# Reading mutations at an antibody–protease interface

The target is a clan AA aspartic protease from the TACK group of archaea, or possibly one domain of it. The site lies across several strands and their adjoining loops, and mixes aromatic, aliphatic and charged side chains.

Target sequence: MGMIRKKIRLIGETGQIEIEALIDTGINRLVIPREIAEKIGVKPMYRVKAELADGSVREVDVGPVFIEIMGRGAPDWAAIVEKGEVCVGAETLETLGLAVDPATGELYPTRRFVWRI

Starting antibody Fv: VH: QVQLVQSGAEVKKPGASVKVSCKASGYTSKTRLMNWMRQAPGQGLEWMGWIFIKSSHTKYADKFQGRVTFTLDTSISTAYMELSRLRSDDTAVYYCARDERFSLYLPYWGQGTLVTVSS VL: DVVMTQSPLSLPVTLGQPASISCRSSQSLLGFFGIQYLHWYLQKPGQSPQLLIYKASNRASGVPDRFSGSGSGTDFTLKISRVEAEDVGVYYCMQTLQVPYTFGQGTKLEIK

This is the structural model for those sequences.
């Protein structure tokens, strides 16, 4: 069984990127590597304490971004890490009205998300 | 530096629709939210929702869901708010306002548009 | 929805004297990253609202230093150290922690 991956769009101040992100409901935040943050203009605005996978607490940079998944979009805050994949956490999914189906590992809408373009 | 100029006052009958424009000028980035608020006479402010200028994604307050539509014409730097099936209690001044870098506070406001709904 | 409650609703003040306005929220406005999602606006007679204070304590560009904001969680205060004639209007607090964004009822400041 492979990891759950979904194409997302991240829109920063100076650019945007479409990328496959790891969906990880075991974390609560959007996480992006610094290379991606710099490429699209996600500038650090705050430093926060974050609990890493090993239980340690580190200060990490955070910057604003707009995220789009499955046609749904909202502003979000991204934790900026030095390396790794783009990861989408549970709070980002909840903001977009999305959840992971535990039986299939697929994303599905949990509520109507009305768009007018 | 950023200026938001809204369309002029309107008088409507119940059941009609109204479309208010909000034109942005000065230094503007498309990675911003345009928010809409209203203020009934002698009353406080009420948030109606936002539209993301870059992608046209919208969020509407539940109270207005199904009656309000936000749109953009980026060729003329203009946002629109359309409210349908007007009632007398929709009489208000309608404001557009822009956020700053998704910080969700609103430093830039339009001058307001009075919409009067009366028979 | 987050309910925002201001006090007082009417605030007559003698010119040159201090003024203080309270805003309480029905839930904490402490958001991600330690940010207080509480902002203050002034609406002068016949004008649109203008931003005074953002994120509880930061003065917006061009706002005189006689205005200050403080507070955290559910209790916030706007202070004017010396009220001037141009400060007349209605003051609103606003939360942007969660949709729908909500405003307090307003505090009308008048010169006695």
């Amino acid at each position: 069984m492979g990891m759950i991956r979904k194409k997302i769009r991240l829109i920063g101040e100076t650019g945007q990127i479409e990328i496959e992100a790891l969906i990880d409901t075991g974390i609560n935040r959007l996480v992006i590597p610094r290379e991606i943050a710099e490429k699209i203009g996600v500038k650090p605005m705050y430093r926060v304490k974050a609990e890493l996978a090993d239980g340690s607490v580190r200060e990490v940079d955070v910057g604003p971004v707009f995220i789009e998944i499955m046609g749904r979009g909202a502003p979000d805050w991204a934790a900026i890490v030095e390396k790794g994949e783009v990861c989408v956490g549970a709070e980002t999914l909840e903001t977009l009205g999305l959840a992971v189906d535990p039986a299939t590992g697929e994303l599905y809408p949990t509520r109507r998300f009305v768009w007018r373009i | 530096q950023v200026q938001l100029v809204q369309s002029g006052a309107e008088v409507k009958k119940p059941g009609a629709s109204v479309k208010v424009s909000c034109k942005a000028s000065g230094y503007t980035s498309k990675t911003r939210l345009m928010n809409w608020m209203r203020q009934a006479p002698g009353q406080g402010l009420e948030w109606m929702g936002w539209i993301f200028i870059k992608s046209s994604h919208t969020k509407y307050a539940d109270k207005f869901q199904g009656r309000v539509t936000f749109t953009l014409d980026t060729s003329i730097s203009t946002a629109y708010m359309e409210l349908s099936r007007l009632r007398s209690d929709d009489t208000a001044v309608y404001y557009c306002a822009r956020d700053e870098r998704f910080s969700l506070y609103l430093p830039y406001w339009g001058q307001g548009t009075l919409v009067t709904v009366s028979s | 929805d987050v309910v925002m409650t201001q006090s007082p609703l009417s605030l007559p003040v003698t010119l040159g004297q201090p003024a203080s306005i309270s805003c309480r929220s029905s839930q904490s406005l402490l958001g991600f990253f330690g940010i207080q999602y509480l902002h203050w606006y002034l609406q002068k007679p016949g004008q649109s609202p203008q931003l005074l204070i953002y994120k509880a304590s930061n003065r917006a560009s061009g706002v005189p230093d006689r205005f200050s904001g403080s507070g955290s969680g559910t209790d916030f205060t706007l202070k004017i150290s010396r009220v001037e004639a141009e400060d007349v209007g209605v003051y609103y607090c606003m939360q942007t922690l969660q949709v729908p964004y909500t405003f307090g009822q307003g505090t009308k400041l008048e010169i006695k």

Residues are numbered sequentially along each chain, not by an antibody scheme. Binder residues carry VH or VL, and all others belong to the target. Every structure and effect here comes from computational prediction, not measurement. Each design is built from and compared with the baseline, the best design so far.

## Design 1

Q: Is VH Ser29Arg/Ser56Leu/Phe102Met with VL Lys55Asp worth synthesizing for tighter binding?

A: No, it is predicted to bind far worse. In the baseline, VH Phe102 rests against target Pro64, Val65, Phe66 and Pro75. VH Ser29 hydrogen-bonds to Glu13 and VL Lys55 to Tyr46, while VH Ser56 has no lasting contact. The variant cannot be placed reliably on the target, and no single mutation can be blamed. The start remains the baseline.

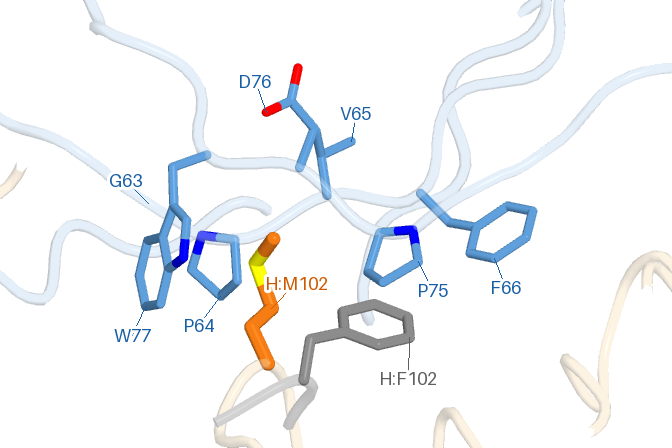
VH Phe102Met overlaid on the baseline pose near Pro64, Val65, Phe66 and Pro75, with the old side chain gray, the new one orange and target residues blue. Each close-up shows one of several predicted models, with close polar atoms joined by dashes; a bond that most other predictions lack is treated as absent in the text.

## Design 2

Q: If we introduce VH Phe52Tyr, should we expect the binder to improve?

A: No, expect a steep decline. VH Phe52, in CDR-H2, lies against target Ile11 and Phe66, whereas the variant has no dependable binding geometry. Tyrosine adds only a hydroxyl, so this nonpolar patch may lack the room or the hydrogen-bond partner it needs. Phenylalanine stays.

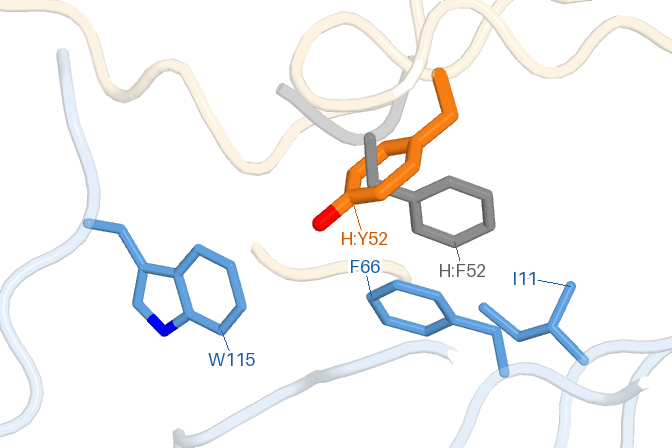
VH Phe52Tyr beside target Ile11, Phe66 and Trp115.

## Design 3

Q: Does VH Thr31Phe strengthen binding?

A: Yes, predicted binding is much stronger. In CDR-H1, threonine hydrogen-bonds to target Glu13, whereas phenylalanine spreads across Gly12, Glu13, Pro64 and Val65. Burying this broader surface plausibly drives the gain.

Glu13 also changes partners. It loses its hydrogen bond to VH Ser29 and its salt bridge to VH Arg32, but gains a salt bridge to VH Arg101, and its backbone bonds to VH Lys54. This design becomes the baseline.

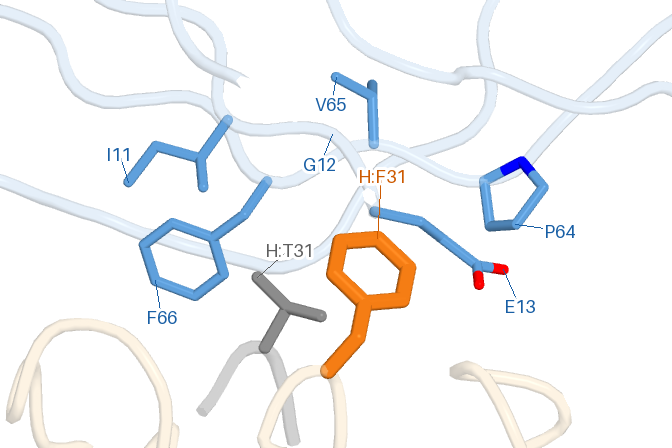
VH Thr31Phe among target Gly12, Glu13, Pro64 and Val65.

## Design 4

Q: Is the VH Ser55Met variant a stronger or weaker binder than the baseline?

A: Far weaker, by prediction. This CDR-H2 serine only grazes target Ile11 and Phe66, the residues that VH Phe52 covers. A long methionine might crowd that arrangement, though there is no trustworthy model of the variant complex to show it. Serine is retained.

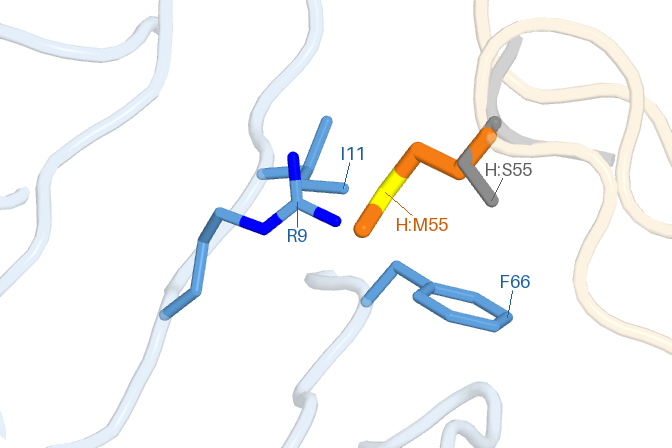
VH Ser55Met overlaid on the baseline pose, with target Arg9, Ile11 and Phe66.

## Design 5

Q: Does the VL Phe33Pro variant bind more tightly than the baseline?

A: Yes, it is predicted to bind more tightly. In CDR-L1, proline keeps the phenylalanine's contacts with target Tyr46, Val62 and Trp77 but gives up Val48. Neighboring VL Phe32 leaves Asn28 and settles against Val48, Val62 and Trp77. The compact, rigid proline probably makes room for that ring or shapes the loop to present it. The mutation is carried forward.

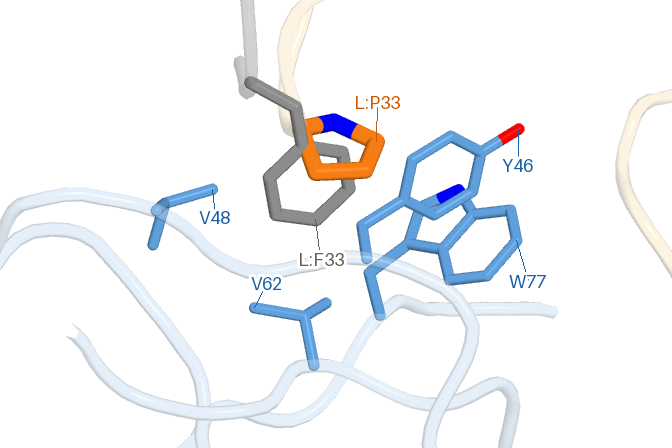
VL Phe33Pro with target Tyr46, Val48, Val62 and Trp77.

## Design 6

Q: Is VH Lys54Arg/His57Met with VL Phe32Asp/Val99Gln enhancing, neutral or detrimental for affinity?

A: Detrimental, as computed. VL Asp32 forms a salt bridge with target Arg29, but loses the ring's packing against Val48, Val62 and Trp77 and sits near the like-charged Glu91. VH Arg54 keeps the bonds to the Gly12 and Glu13 backbone but loses Ile11. VH Met57 still covers Phe66, without histidine's hydrogen bond to Glu68, and VL position 99 stays out of steady contact.

New hydrogen bonds from VH Ser29 to Glu13 and VH Ser55 to Glu68 apparently do not compensate. Losing the aromatic ring is a plausible cause, but it is not tested alone. The baseline stands.

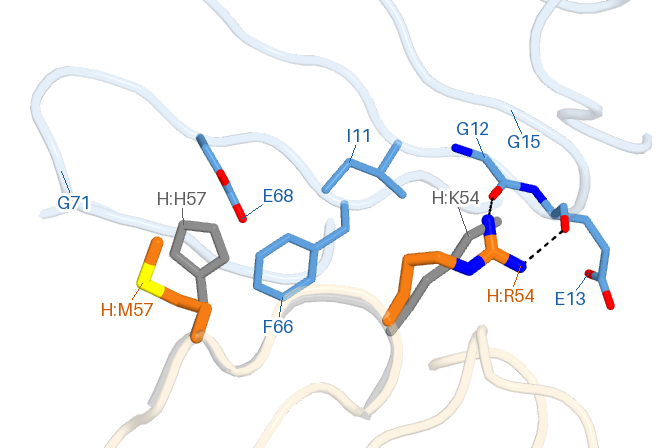
VH Lys54Arg/His57Met near target Ile11, Gly12, Glu13, Phe66 and Glu68.

## Design 7

Q: Is VH Phe31Gln/Phe52Leu with VL Phe32Val/Ile35Val worth making if the goal is tighter binding?

A: No, it is expected to bind far worse. The mutations remove the rings of VH Phe31 by target Pro64 and Val65, VH Phe52 by Ile11 and Phe66, and VL Phe32 by Val48, Val62 and Trp77. They also shorten VL Ile35, which touches Tyr46. No convincing complex emerges, perhaps because so much nonpolar surface disappears at once. None of these mutations is kept.

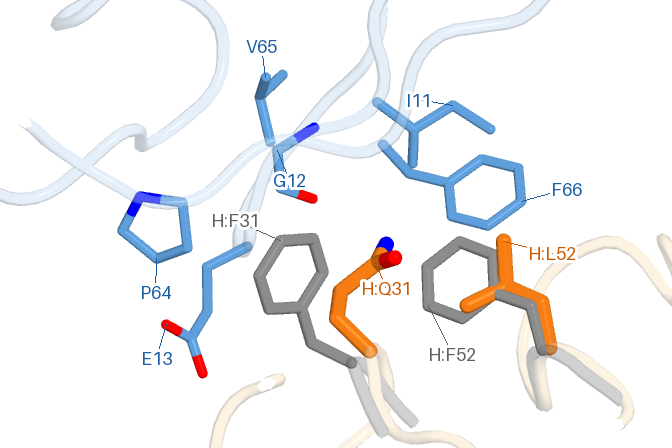
VH Phe31Gln/Phe52Leu overlaid on the baseline pose, with target Ile11, Glu13, Pro64 and Phe66.

## Design 8

Q: Should we expect an improvement from VH Phe52Met?

A: No, expect a decline. Methionine still reaches target Ile11 and Phe66, but the surrounding contacts shift. VH Lys54 loses its bonds to the Gly12 and Glu13 backbone, and VH His57 its bond to Glu68. This happens even as VH Phe31 gains Ile11, VH Leu33 gains Phe66 and VH Ser55 bonds to Glu68. Together with the tyrosine result, it suggests a preference for a flat, wholly nonpolar ring. Phenylalanine stays.

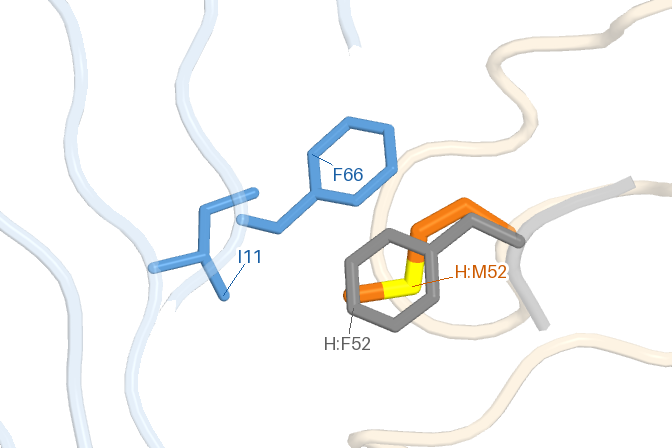
VH Phe52Met beside target Ile11 and Phe66.

## Design 9

Q: Does VH Lys30Thr/His57Ser/Phe102Leu/Ser103Gln strengthen binding?

A: Yes, modelled binding is stronger. In CDR-H3, VH Gln103 packs against target Met45 and Trp77, which serine only brushes. VH Leu102 gives up Pro64 but holds Val65, Phe66 and Pro75. VH Ser57 retains only Phe66, with VH Ser55 now bonding to Glu68, and VH position 30 has no steady contact either way.

Elsewhere, VH Leu104 gains Pro75 and VL Phe32 adds a backbone hydrogen bond with Trp77. A closer fit around Pro75 and Trp77 may explain the gain, but the credit belongs to the set. All four mutations enter the baseline.

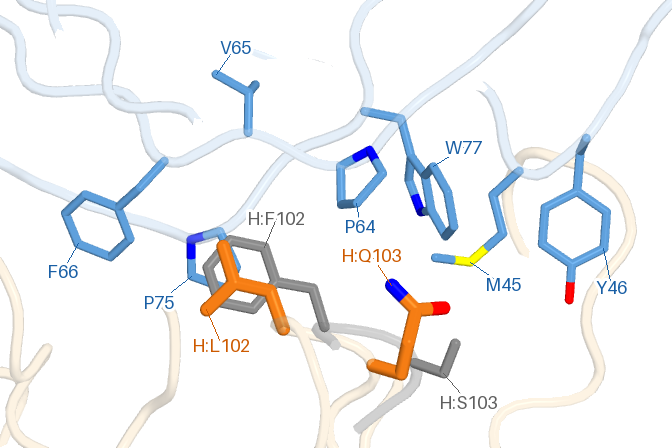
VH Phe102Leu/Ser103Gln with target Met45, Val65, Phe66, Pro75 and Trp77.

## Design 10

Q: Is the VL Tyr37Arg variant stronger or weaker than the baseline?

A: Neither, it is predicted to be about on par. The CDR-L1 tyrosine hydrogen-bonds to target Trp77, which arginine only skims. That bond appears to contribute little on balance. The baseline is unchanged.

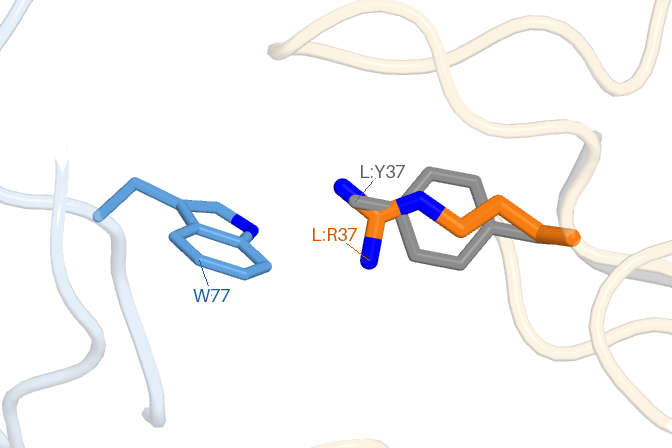
VL Tyr37Arg next to target Trp77.

## Design 11

Q: Does the VH Leu104Tyr variant bind more tightly than the baseline?

A: No, about as tightly in the prediction. Tyrosine keeps leucine's contact with target Pro75 and extends to Trp77, and VH Leu33 also reaches Pro75. However, VH Leu102 loses Val65 and VL Ile35 loses Trp77, so the larger ring seems merely to redistribute packing. Leucine stays.

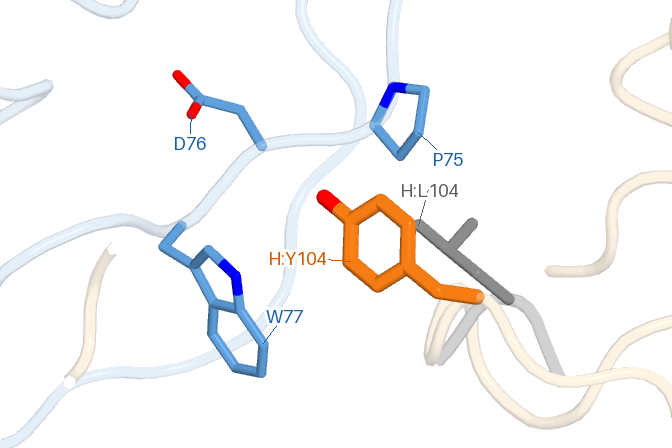
VH Leu104Tyr by target Pro75, Asp76 and Trp77.

## Design 12

Q: Is VH Ser57Val enhancing, neutral or detrimental for affinity?

A: Neutral, as modelled. Valine adds target Glu68 and Gly73 to serine's contact with Phe66, while VH Lys54 loses its bond to the Glu13 backbone. The changes may cancel, and serine is kept.

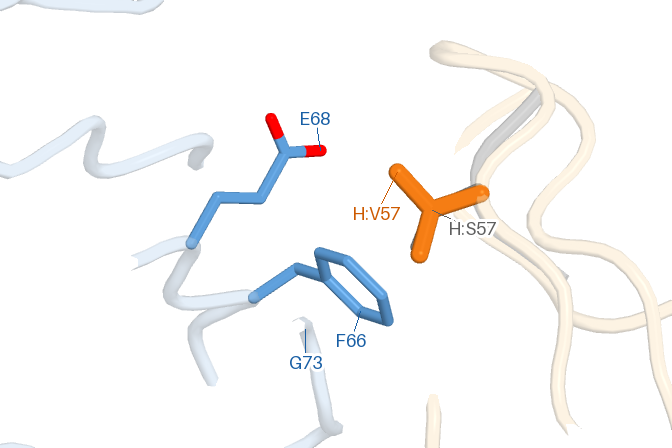
VH Ser57Val with target Phe66, Glu68 and Gly73.

## Design 13

Q: Is VH Leu102Lys worth synthesizing for tighter binding?

A: No, it is predicted to bind worse. Leucine sits against target Val65, Phe66 and Pro75, whereas lysine leaves that patch and only glances off Trp77. VH Leu104 loses Pro75 too. Burying a charge there is probably too costly, and the renewed bonds from VH Ser29 and VH Arg32 to Glu13 do not make up the loss. Leucine remains.

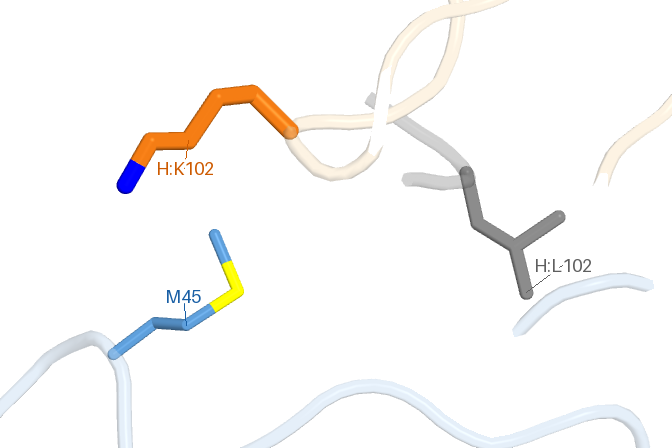
VH Leu102Lys near target Met45, with the baseline binder overlaid on the new pose.

## Design 14

Q: If we introduce VH Arg101Gly, should the binder improve?

A: No, expect no meaningful change. The CDR-H3 arginine lies along target Glu13 and forms a salt bridge with it, while glycine scarcely reaches Pro64. Salt bridges often repay little more than the cost of shedding water, which may apply here. The baseline holds.

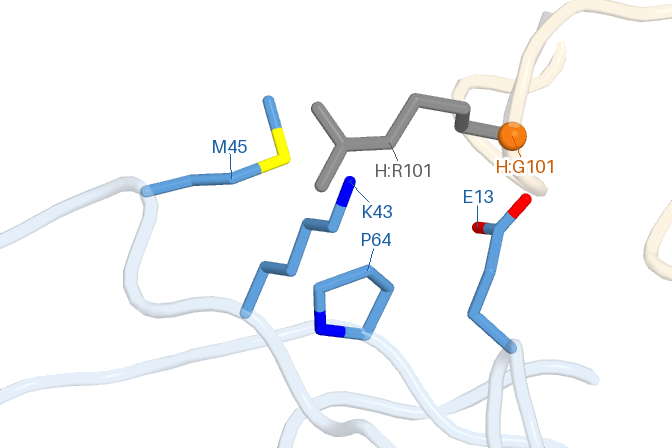
VH Arg101Gly with target Glu13, Lys43, Met45 and Pro64.

## Design 15

Q: Does VL Val99Ala strengthen binding?

A: No, predicted binding stays about the same. Neither side chain at this CDR-L3 position makes lasting contact with the target, so trimming it presumably leaves the interface alone. Valine stays.

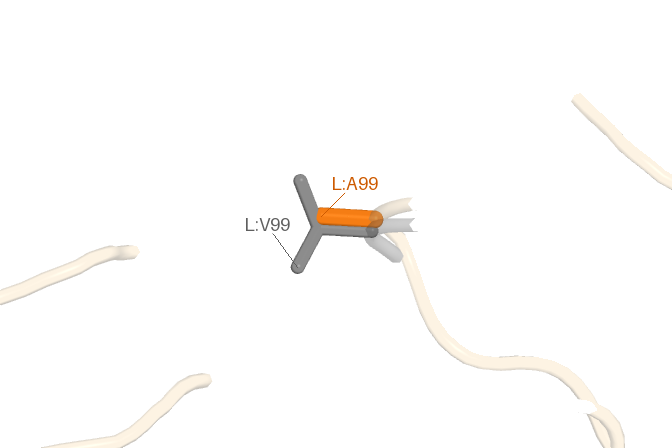
VL Val99Ala, with no target residue close enough to draw.

## Design 16

Q: Is the VH Lys59Gln variant a stronger or weaker binder than the baseline?

A: Neither, computed binding is comparable. The CDR-H2 lysine has no stable partner on the target, while glutamine touches Phe113 and hydrogen-bonds to its backbone. The contacts do not explain why this brings no gain. The mutation is not adopted.

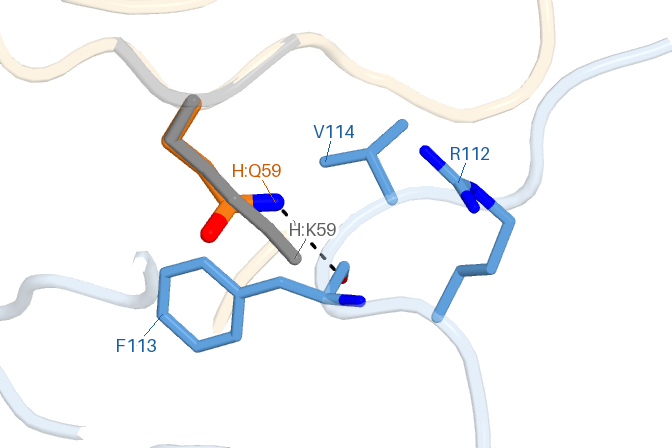
VH Lys59Gln beside target Arg112, Phe113 and Val114.

## What this target wants

The best overall is Design 9, which carries VH Lys30Thr/Thr31Phe/His57Ser/Phe102Leu/Ser103Gln and VL Phe33Pro. Its interface is confidently modelled, and it is predicted to bind far better than the start.

Final sequence: VH: QVQLVQSGAEVKKPGASVKVSCKASGYTSTFRLMNWMRQAPGQGLEWMGWIFIKSSSTKYADKFQGRVTFTLDTSISTAYMELSRLRSDDTAVYYCARDERLQLYLPYWGQGTLVTVSS VL: DVVMTQSPLSLPVTLGQPASISCRSSQSLLGFPGIQYLHWYLQKPGQSPQLLIYKASNRASGVPDRFSGSGSGTDFTLKISRVEAEDVGVYYCMQTLQVPYTFGQGTKLEIK

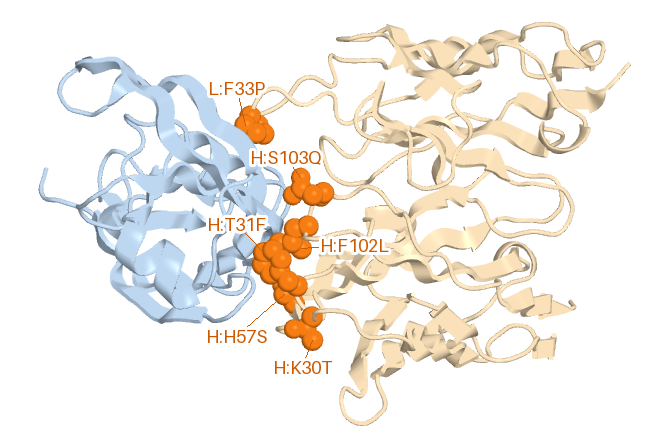
The final complex, with the target pale blue, the binder pale orange and side chains that differ from the start as orange spheres.

The predictions favor well-fitted nonpolar packing. The clearest preferences are phenylalanine at VH 31, spanning target Gly12, Glu13, Pro64 and Val65, and phenylalanine at VH 52, against Ile11 and Phe66. VH 102 suits a hydrophobic residue such as leucine over Val65, Phe66 and Pro75, a patch shared in part with the unvaried VH Trp50. Proline is favored at VL 33, with VL Phe32 covering Val48, Val62 and Trp77. Glutamine at VH 103 reaches Met45 and Trp77, though its support comes only from a combined change.

The predictions argue against tyrosine or methionine at VH 52, methionine in place of the small VH Ser55, lysine at VH 102, and combinations that strip the aromatic rings from VH 31, VH 52 and VL 32. The polar contacts of VH Arg101 and VL Tyr37 each look dispensable, and the extra contacts tried at VH 57, 59 and 104 bring no clear predicted benefit.